The target was a four helix bundle protein from Bacteroidota. Its binding site lay mostly on helices, with a short loop, and mixed charged and polar side chains with hydrophobic ones. The binder was an antibody Fv. All structures and binding effects described here came from computation, not measurement.

Target sequence: MRNYRNYDVWEKAHKLVLFVYREILICFPAAEQRDLMSQMKRAAYSVPLNFVEGCGRNTDKDFAHFLDNSFGSLQELEYTGLLAHDLEYIGNEKYQRLGLIIDEVKAKLINLIKAIRKQ

Starting design: VH: QVQLVQSGAEVKKPGASVKVSCKGSGYTFTSYLLHWVRQAPGQRLEWIGEISPRTGQPKYNQKFKGRVTLTVDISASTAYMELSSLRSEDTAVYYCARLLRDPKGMAFDIWGQGTLVTVSS VL: DVVMTQSPLSLPVTPGEPASISCRSSQSLDDEYGLPLLNWYLQKPGQSPQLLIYGVSNRFSGVPDRFSGSGSGTDFTLKISRVEAEDVGVYYCMQMEHQPPTFGQGTKVEIK

Computed backbone of the complex, before any changes:
């Protein structure tokens, strides 16, 4: 079993969730509270949550499976961000910032998945 | 080959308007923000604004809000900057630039060749 | 607006010698969520600017390894370990951490 607090990717994923809640969700209209905003919330916190669950697993195979799930949640977050931008809920700067943070977490997560699967 | 090609030099009188074009090629035009920057003779670079080709949504430096309009024509892979009520201090080279975003940061990776706009009586 | 102050403004160098350019911001560029958005560009005579360094220290594709960037907070540095003739031009730092993006005054590097 692994301690999730030892991983830079977890720290960056946690900061991604904070950015979404603090900077992105506040831009949504009330009508989206149960719709797009809810989906975006779930995608965001599922990134570190799947990572943390994977750290509780005994095998590298199971750990990598949960890392794949974290990556899937990043893809969902990326798409919901694109949609929010296309609907003009969030502006260019916030969308670019969201994308930058997502891209960093993706790169770190991809590298970790590769390292685990090489072993 | 990724490139941004701008329209040619312009000479204008004070009070007129100018519209500079910036055509992107060799990449997916709608995937990158386009920014506009100018450089007056002997002066530093100055950010004018940005536009999303995907949404057409612009954002302007407050110094130019009210005088600048950014637009795109997606079918032509071309962005436009229009600056109105020209003054002599608007004499500058105007650049379009593509915003690169990757895990290491954000920066202008591709610049147009620049368009000299001269405002004189 | 964040003011970017470069030093020196003029830098005559002998080929093969090192060069160092300072860039100071009027506000911290530290970013809670990621890398400081501090970039370096070179504008060669008669050309448009070209990207050298982004995210403080990351060389853009094709940029020689004699160029390096460092710094944090309000103080940033571009170094050229051995200046070559092709390195002449005006070097600009730019911040994108705070709106609007702003550039330094430029540092003109020229051969003695």

Binder residues carry the prefix H: (heavy chain) or L: (light chain), and unprefixed residues belong to the target. Numbering is sequential along each chain. Initially, the heavy chain contacted residues between Leu82 and Asp103, while the light chain centred on Arg97 and the patch around Leu18 and Phe19. Each trial modified the best design so far, termed the template, and was compared with it.

Trial 1 combined H:Q57K, L:E97L and L:Q99E, and once they were made, the predicted interaction was severely undermined. In the template, H:Gln57 hydrogen-bonded to Asn92, L:Glu97 formed a salt bridge and a backbone hydrogen bond with Arg97, and L:Gln99 rested against Glu93. The variant could not be placed reliably. A carboxylate beside Glu93 may have been repelled, but no substitution was tested alone.

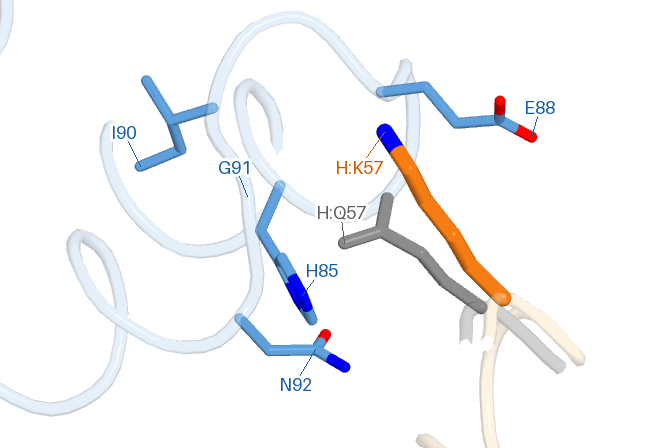
H:Q57K near His85, Glu88 and Asn92, with the old side chain gray, the new one orange and target residues blue. Here and below, any dashes link polar atoms that lie close in one sampled model; the discussion ignores those that don't recur across predictions.

For trial 2, with H:D102N, H:P103S and H:M106I in CDR-H3, the direction of predicted binding was upward. H:Ser103 kept the proline's contact with Asp103 and also reached Glu104. H:Ile106 lay against Gln96 and Leu100, as methionine had, and H:Asn102 still only grazed Leu100 and Asp103. Removing a negative charge near acidic Asp103 may have helped, although the contributions were not separable. All three substitutions entered the template.

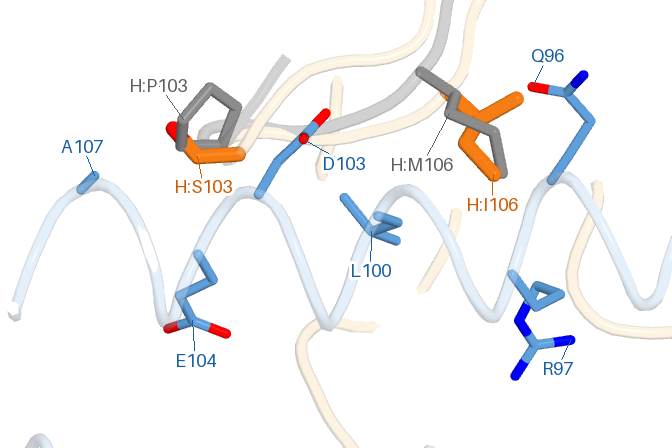
H:P103S and H:M106I with Gln96, Leu100, Asp103 and Glu104.

In trial 3, H:L33D pushed modelled binding downward. The CDR-H1 leucine had packed against Asn92 and Gln96, whereas the aspartate found no stable partner and the binder adopted a different pose. In this template, that packing may have helped hold the heavy chain in position.

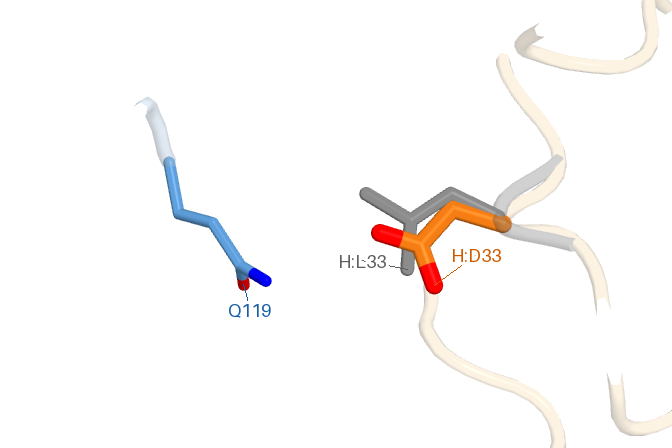
H:L33D with Gln119, the old binder superimposed on the new pose.

With H:S52D, H:S103P, H:K104T and L:Y33F included, the trial 4 binder was predicted to underperform the template by a wide margin. Previously, H:Ser103 had contacted Asp103 and Glu104, and L:Tyr33 had covered Leu18, Phe19 and Glu23. H:Ser52 had merely brushed His85 and Asn92, as H:Lys104 had Leu100. No dependable pose emerged, so the loss could not be traced to a particular contact.

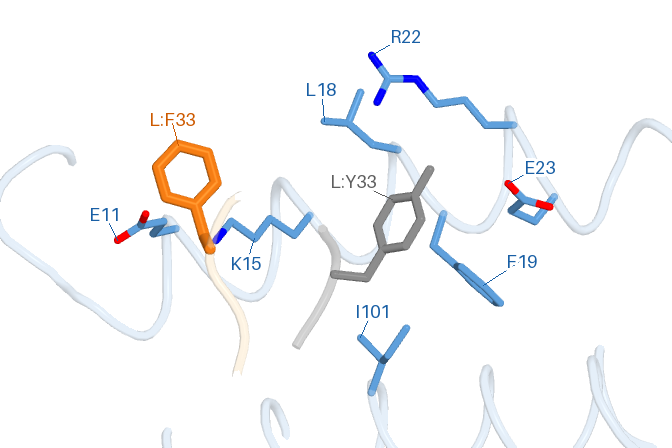
L:Y33F near Leu18, Phe19 and Glu23, with the variant overlaid on the earlier pose.

Introducing H:R54V, H:Q57T, H:G105K and L:L37D in trial 5 sharply lowered predicted affinity. In the template, H:Arg54 lay against Leu82 and formed a salt bridge with Asp86, H:Gln57 made a backbone hydrogen bond to Asn92, H:Gly105 skimmed Leu100, and L:Leu37 leaned on Arg97. The variant's placement was uncertain. Valine could not supply the salt bridge, and lysine needed far more room than glycine, so either may have contributed.

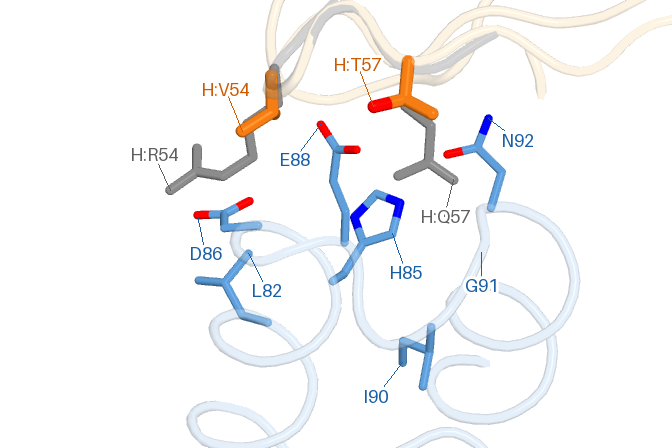
H:R54V and H:Q57T near Leu82, Asp86 and Asn92, with the variant overlaid on the earlier pose.

Trial 6, comprising H:L99I, H:N102I and L:Y33V, was predicted to be a major setback. H:Leu99 had packed against Gln96 and L:Tyr33 against Leu18, Phe19 and Glu23, while H:Asn102 had been peripheral. The new contacts could not be established. Valine was plausibly too small to replace the aromatic ring, though the heavy chain substitutions may also have mattered.

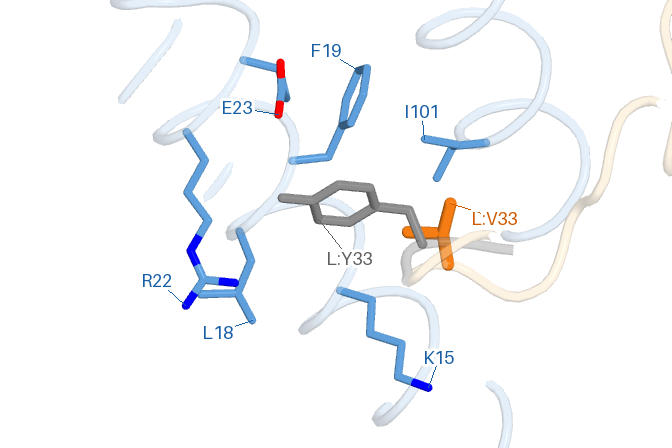
L:Y33V with Leu18, Phe19, Glu23 and Ile101.

Once H:L33D, H:Q57M, L:L35Y and L:E97Q were made in trial 7, the computed interaction was strengthened. L:Leu35 had lacked a stable contact, but L:Tyr35 reached Leu100 and Glu104 and hydrogen-bonded to the latter. H:Met57 retained the backbone bond to Asn92 and added packing against Glu88. L:Gln97 gave up the salt bridge to Arg97, leaving only a glancing contact. H:Asp33 exchanged the leucine's packing for a hydrogen bond to Gln96. Since H:L33D had been unfavorable alone, its effect either depended on context or was outweighed by the others. All four were carried forward.

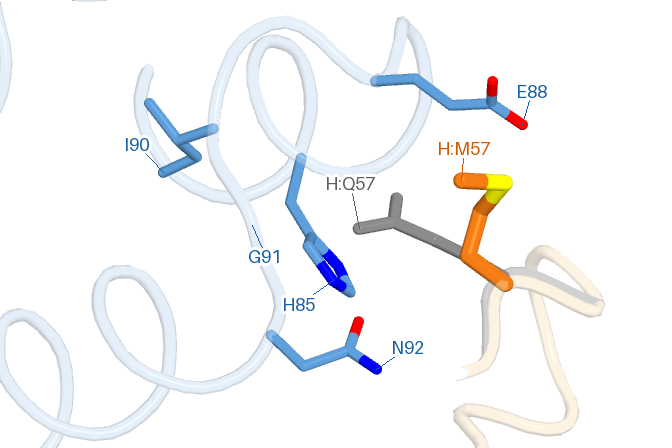
H:Q57M with His85, Glu88 and Asn92.

For trial 8, with H:D33F, H:M57Q, H:I106L and L:Y35P, predicted binding moved in no clear direction. H:Phe33 replaced the hydrogen bond to Gln96 with packing across His85, Asn92, Tyr95 and Gln96, and H:Gln57 kept the methionine's contacts. H:Leu106 lost Leu100, and L:Pro35 lost Glu104. Elsewhere, L:Tyr33 gained Ile101, while H:Arg54 no longer packed against Asp86. Gains and losses may have cancelled, and the template was retained.

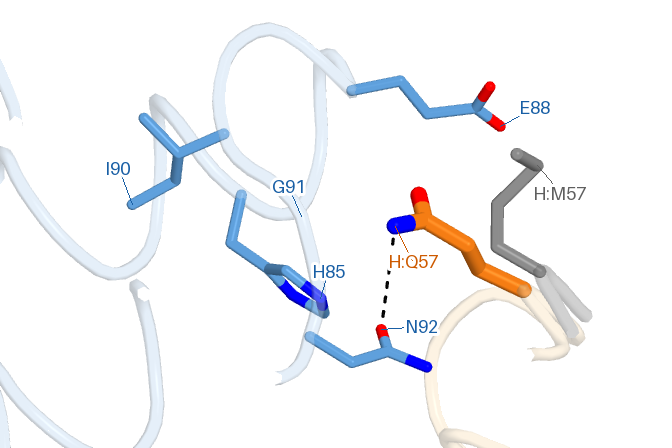
H:M57Q with His85, Glu88 and Asn92.

In trial 9, L:Y33D alone pushed modelled binding steeply downward. The tyrosine had covered Leu18, Phe19 and Glu23, and with aspartate the complex could not be modelled with confidence. A short, charged side chain was probably ill suited to a hydrophobic patch bordered by a glutamate.

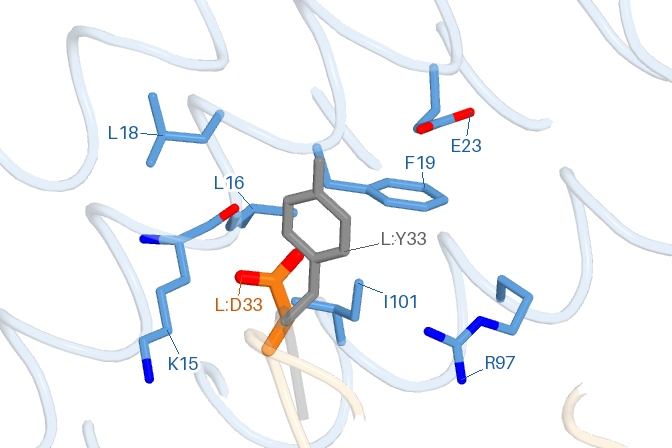
L:Y33D near Leu18, Phe19 and Glu23, with the variant overlaid on the earlier pose.

With L:Y33F included, the trial 10 binder was expected to underperform the template. Phenylalanine stayed against Leu18 and Phe19 but contacted Lys15 instead of Glu23, and nearby L:Tyr35 lost its packing and hydrogen bond with Glu104. The penalty was smaller than for aspartate, suggesting that the ring did much of the work and that the hydroxyl helped position it toward Glu23.

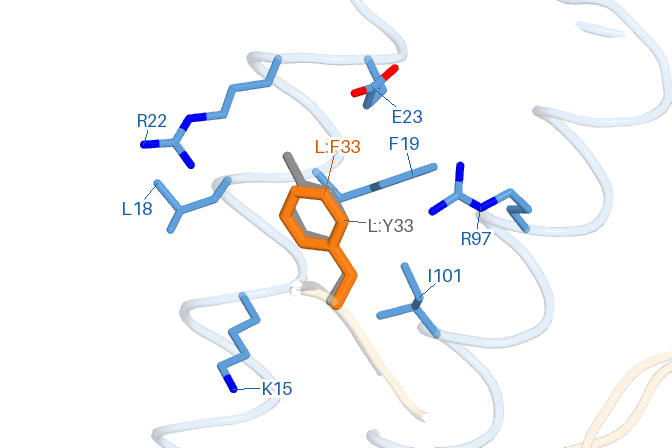
L:Y33F with Lys15, Leu18, Phe19 and Glu23.

Introducing H:M57Q, L:Y35P and L:Q97T in trial 11 left predicted affinity about the same. H:Gln57 still touched Glu88 but lacked the backbone bond to Asn92, L:Pro35 kept Leu100 but not Glu104, and L:Thr97 lost an already marginal contact with Arg97. The contacts did not explain why these losses were tolerated. The template was unchanged.

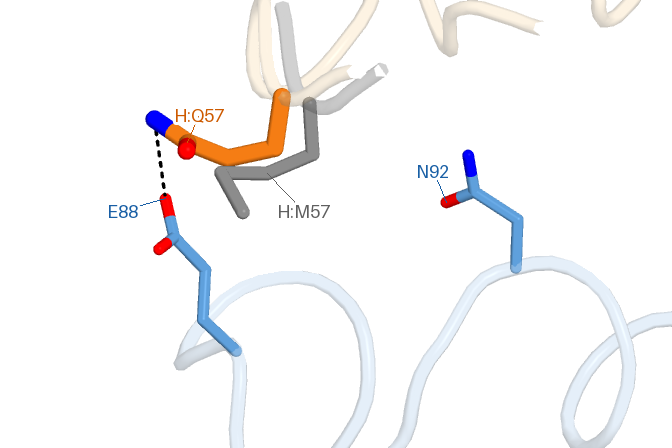
H:M57Q with Glu88 and Asn92.

Trial 12, comprising H:I51Q, H:L99Q and H:N102I, was a large predicted setback. Of the original residues, only H:Leu99 had made substantial contact, with Gln96; H:Ile51 had just reached Asn92, and H:Asn102 had grazed Leu100 and Asp103. No reliable pose was obtained. Like trial 6, this trial replaced H:Leu99 and introduced H:Ile102, which cast suspicion on both changes without isolating either.

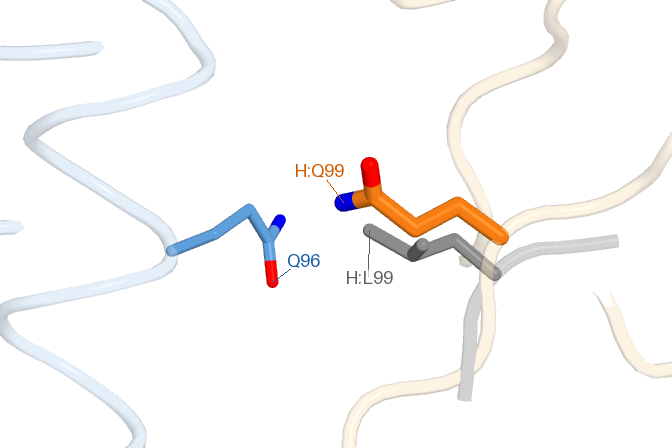
H:L99Q with Gln96.

Once L:P36I was made in trial 13, the modelled interaction was strengthened. Neither proline nor isoleucine made stable contact with the target, and the gains appeared elsewhere: L:Tyr33 hydrogen-bonded to Glu23, L:Tyr35 packed against Ile101, and H:Ile106 reached Arg97. Releasing the proline's backbone constraint may have let CDR-L1 seat its tyrosines more favorably. The substitution joined the template.

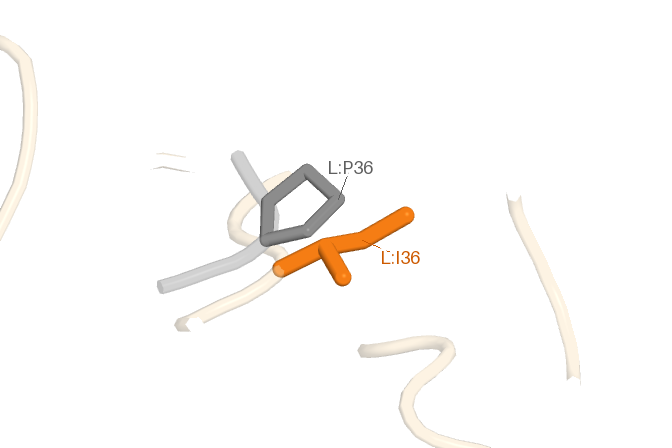
L:P36I, with no target residue near enough to be drawn.

For trial 14, with L:D31S, the direction of computed binding was upward. L:Asp31 had formed a salt bridge with Arg97, whereas serine had no lasting partner on the target. L:Tyr35 gave up its packing and hydrogen bond with Glu104 and settled against Arg97. Removing the aspartate may have freed the arginine to lie against the aromatic ring, a useful exchange if the salt bridge had contributed little, as exposed ones often do. The substitution was kept.

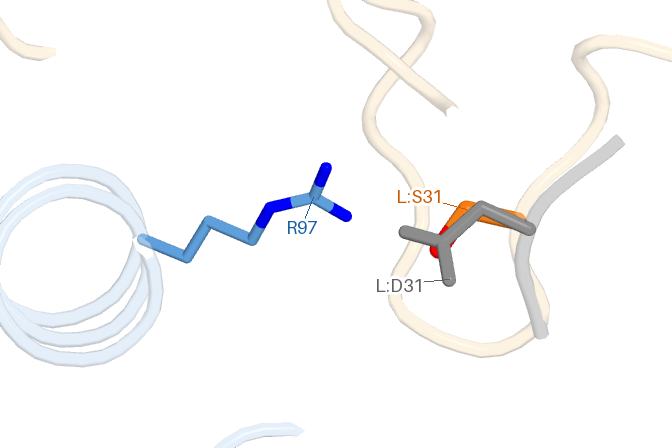
L:D31S with Arg97.

In trial 15, H:I106Y pushed predicted binding far downward. Tyrosine packed against Gln96, Arg97 and Leu100, just as isoleucine had, so the contacts did not account for the loss. Methionine, isoleucine and leucine had all been accommodated here, suggesting that the space suited an aliphatic side chain better than a bulky ring. The substitution was not retained.

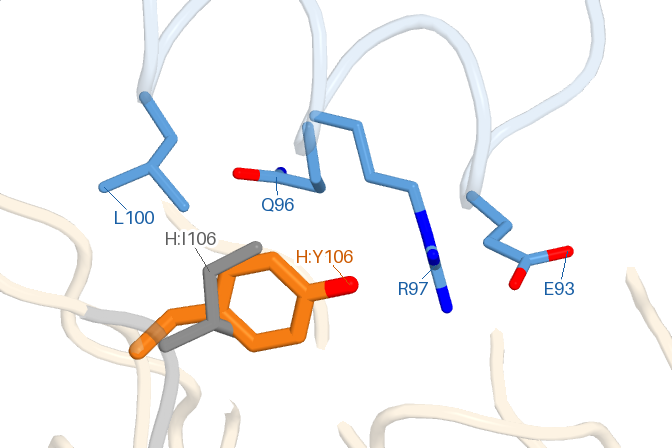
H:I106Y with Glu93, Gln96, Arg97 and Leu100.

The best design overall came from trial 14 and was predicted to bind far better than the starting design, with a confidently modelled interface. It carried H:L33D, H:Q57M, H:D102N, H:P103S, H:M106I, L:D31S, L:L35Y, L:P36I and L:E97Q.

Final design: VH: QVQLVQSGAEVKKPGASVKVSCKGSGYTFTSYDLHWVRQAPGQRLEWIGEISPRTGMPKYNQKFKGRVTLTVDISASTAYMELSSLRSEDTAVYYCARLLRNSKGIAFDIWGQGTLVTVSS VL: DVVMTQSPLSLPVTPGEPASISCRSSQSLDSEYGYILLNWYLQKPGQSPQLLIYGVSNRFSGVPDRFSGSGSGTDFTLKISRVEAEDVGVYYCMQMQHQPPTFGQGTKVEIK

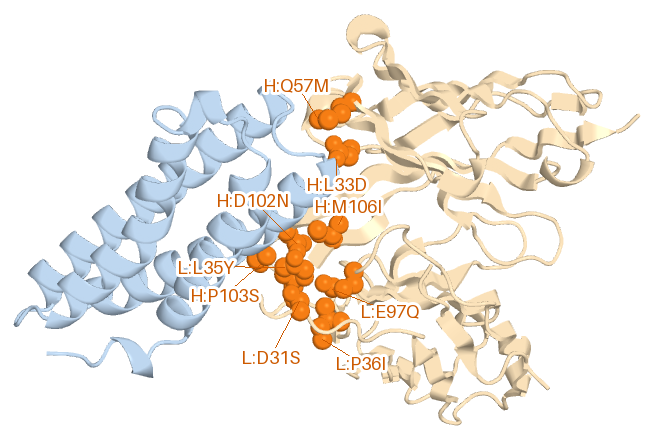
The final complex, with the target pale blue, the binder pale orange and side chains that differ from the start as orange spheres.

Taken together, the predictions favored a binder that engaged Gln96, Arg97 and Leu100 while covering Leu18 and Phe19. The clearest preferences were for L:Tyr33, with its ring on that hydrophobic patch and a hydrogen bond to Glu23, and for an aliphatic residue such as H:Ile106 at the centre. In CDR-L1, L:Ile36 was favored over proline and the small, neutral L:Ser31 over aspartate, apparently because they let L:Tyr35 engage Ile101 and Arg97.

The favored interface also matched the target's charges, pairing H:Arg54 with Asp86, H:Arg101 with Asp103 and L:Glu32 with Arg22, although none of these pairs was tested in isolation. H:Asp33, H:Leu99 and H:Arg101 surrounded Gln96. H:Met57 and L:Gln97 hydrogen-bonded through the backbone, and those positions accepted several side chains. The predictions disfavored replacing L:Tyr33, especially with an acidic residue, putting tyrosine in place of H:Ile106, and making H:L33D on its own. On less direct evidence, they also argued against disturbing H:Arg54 or H:Leu99, or introducing H:Ile102.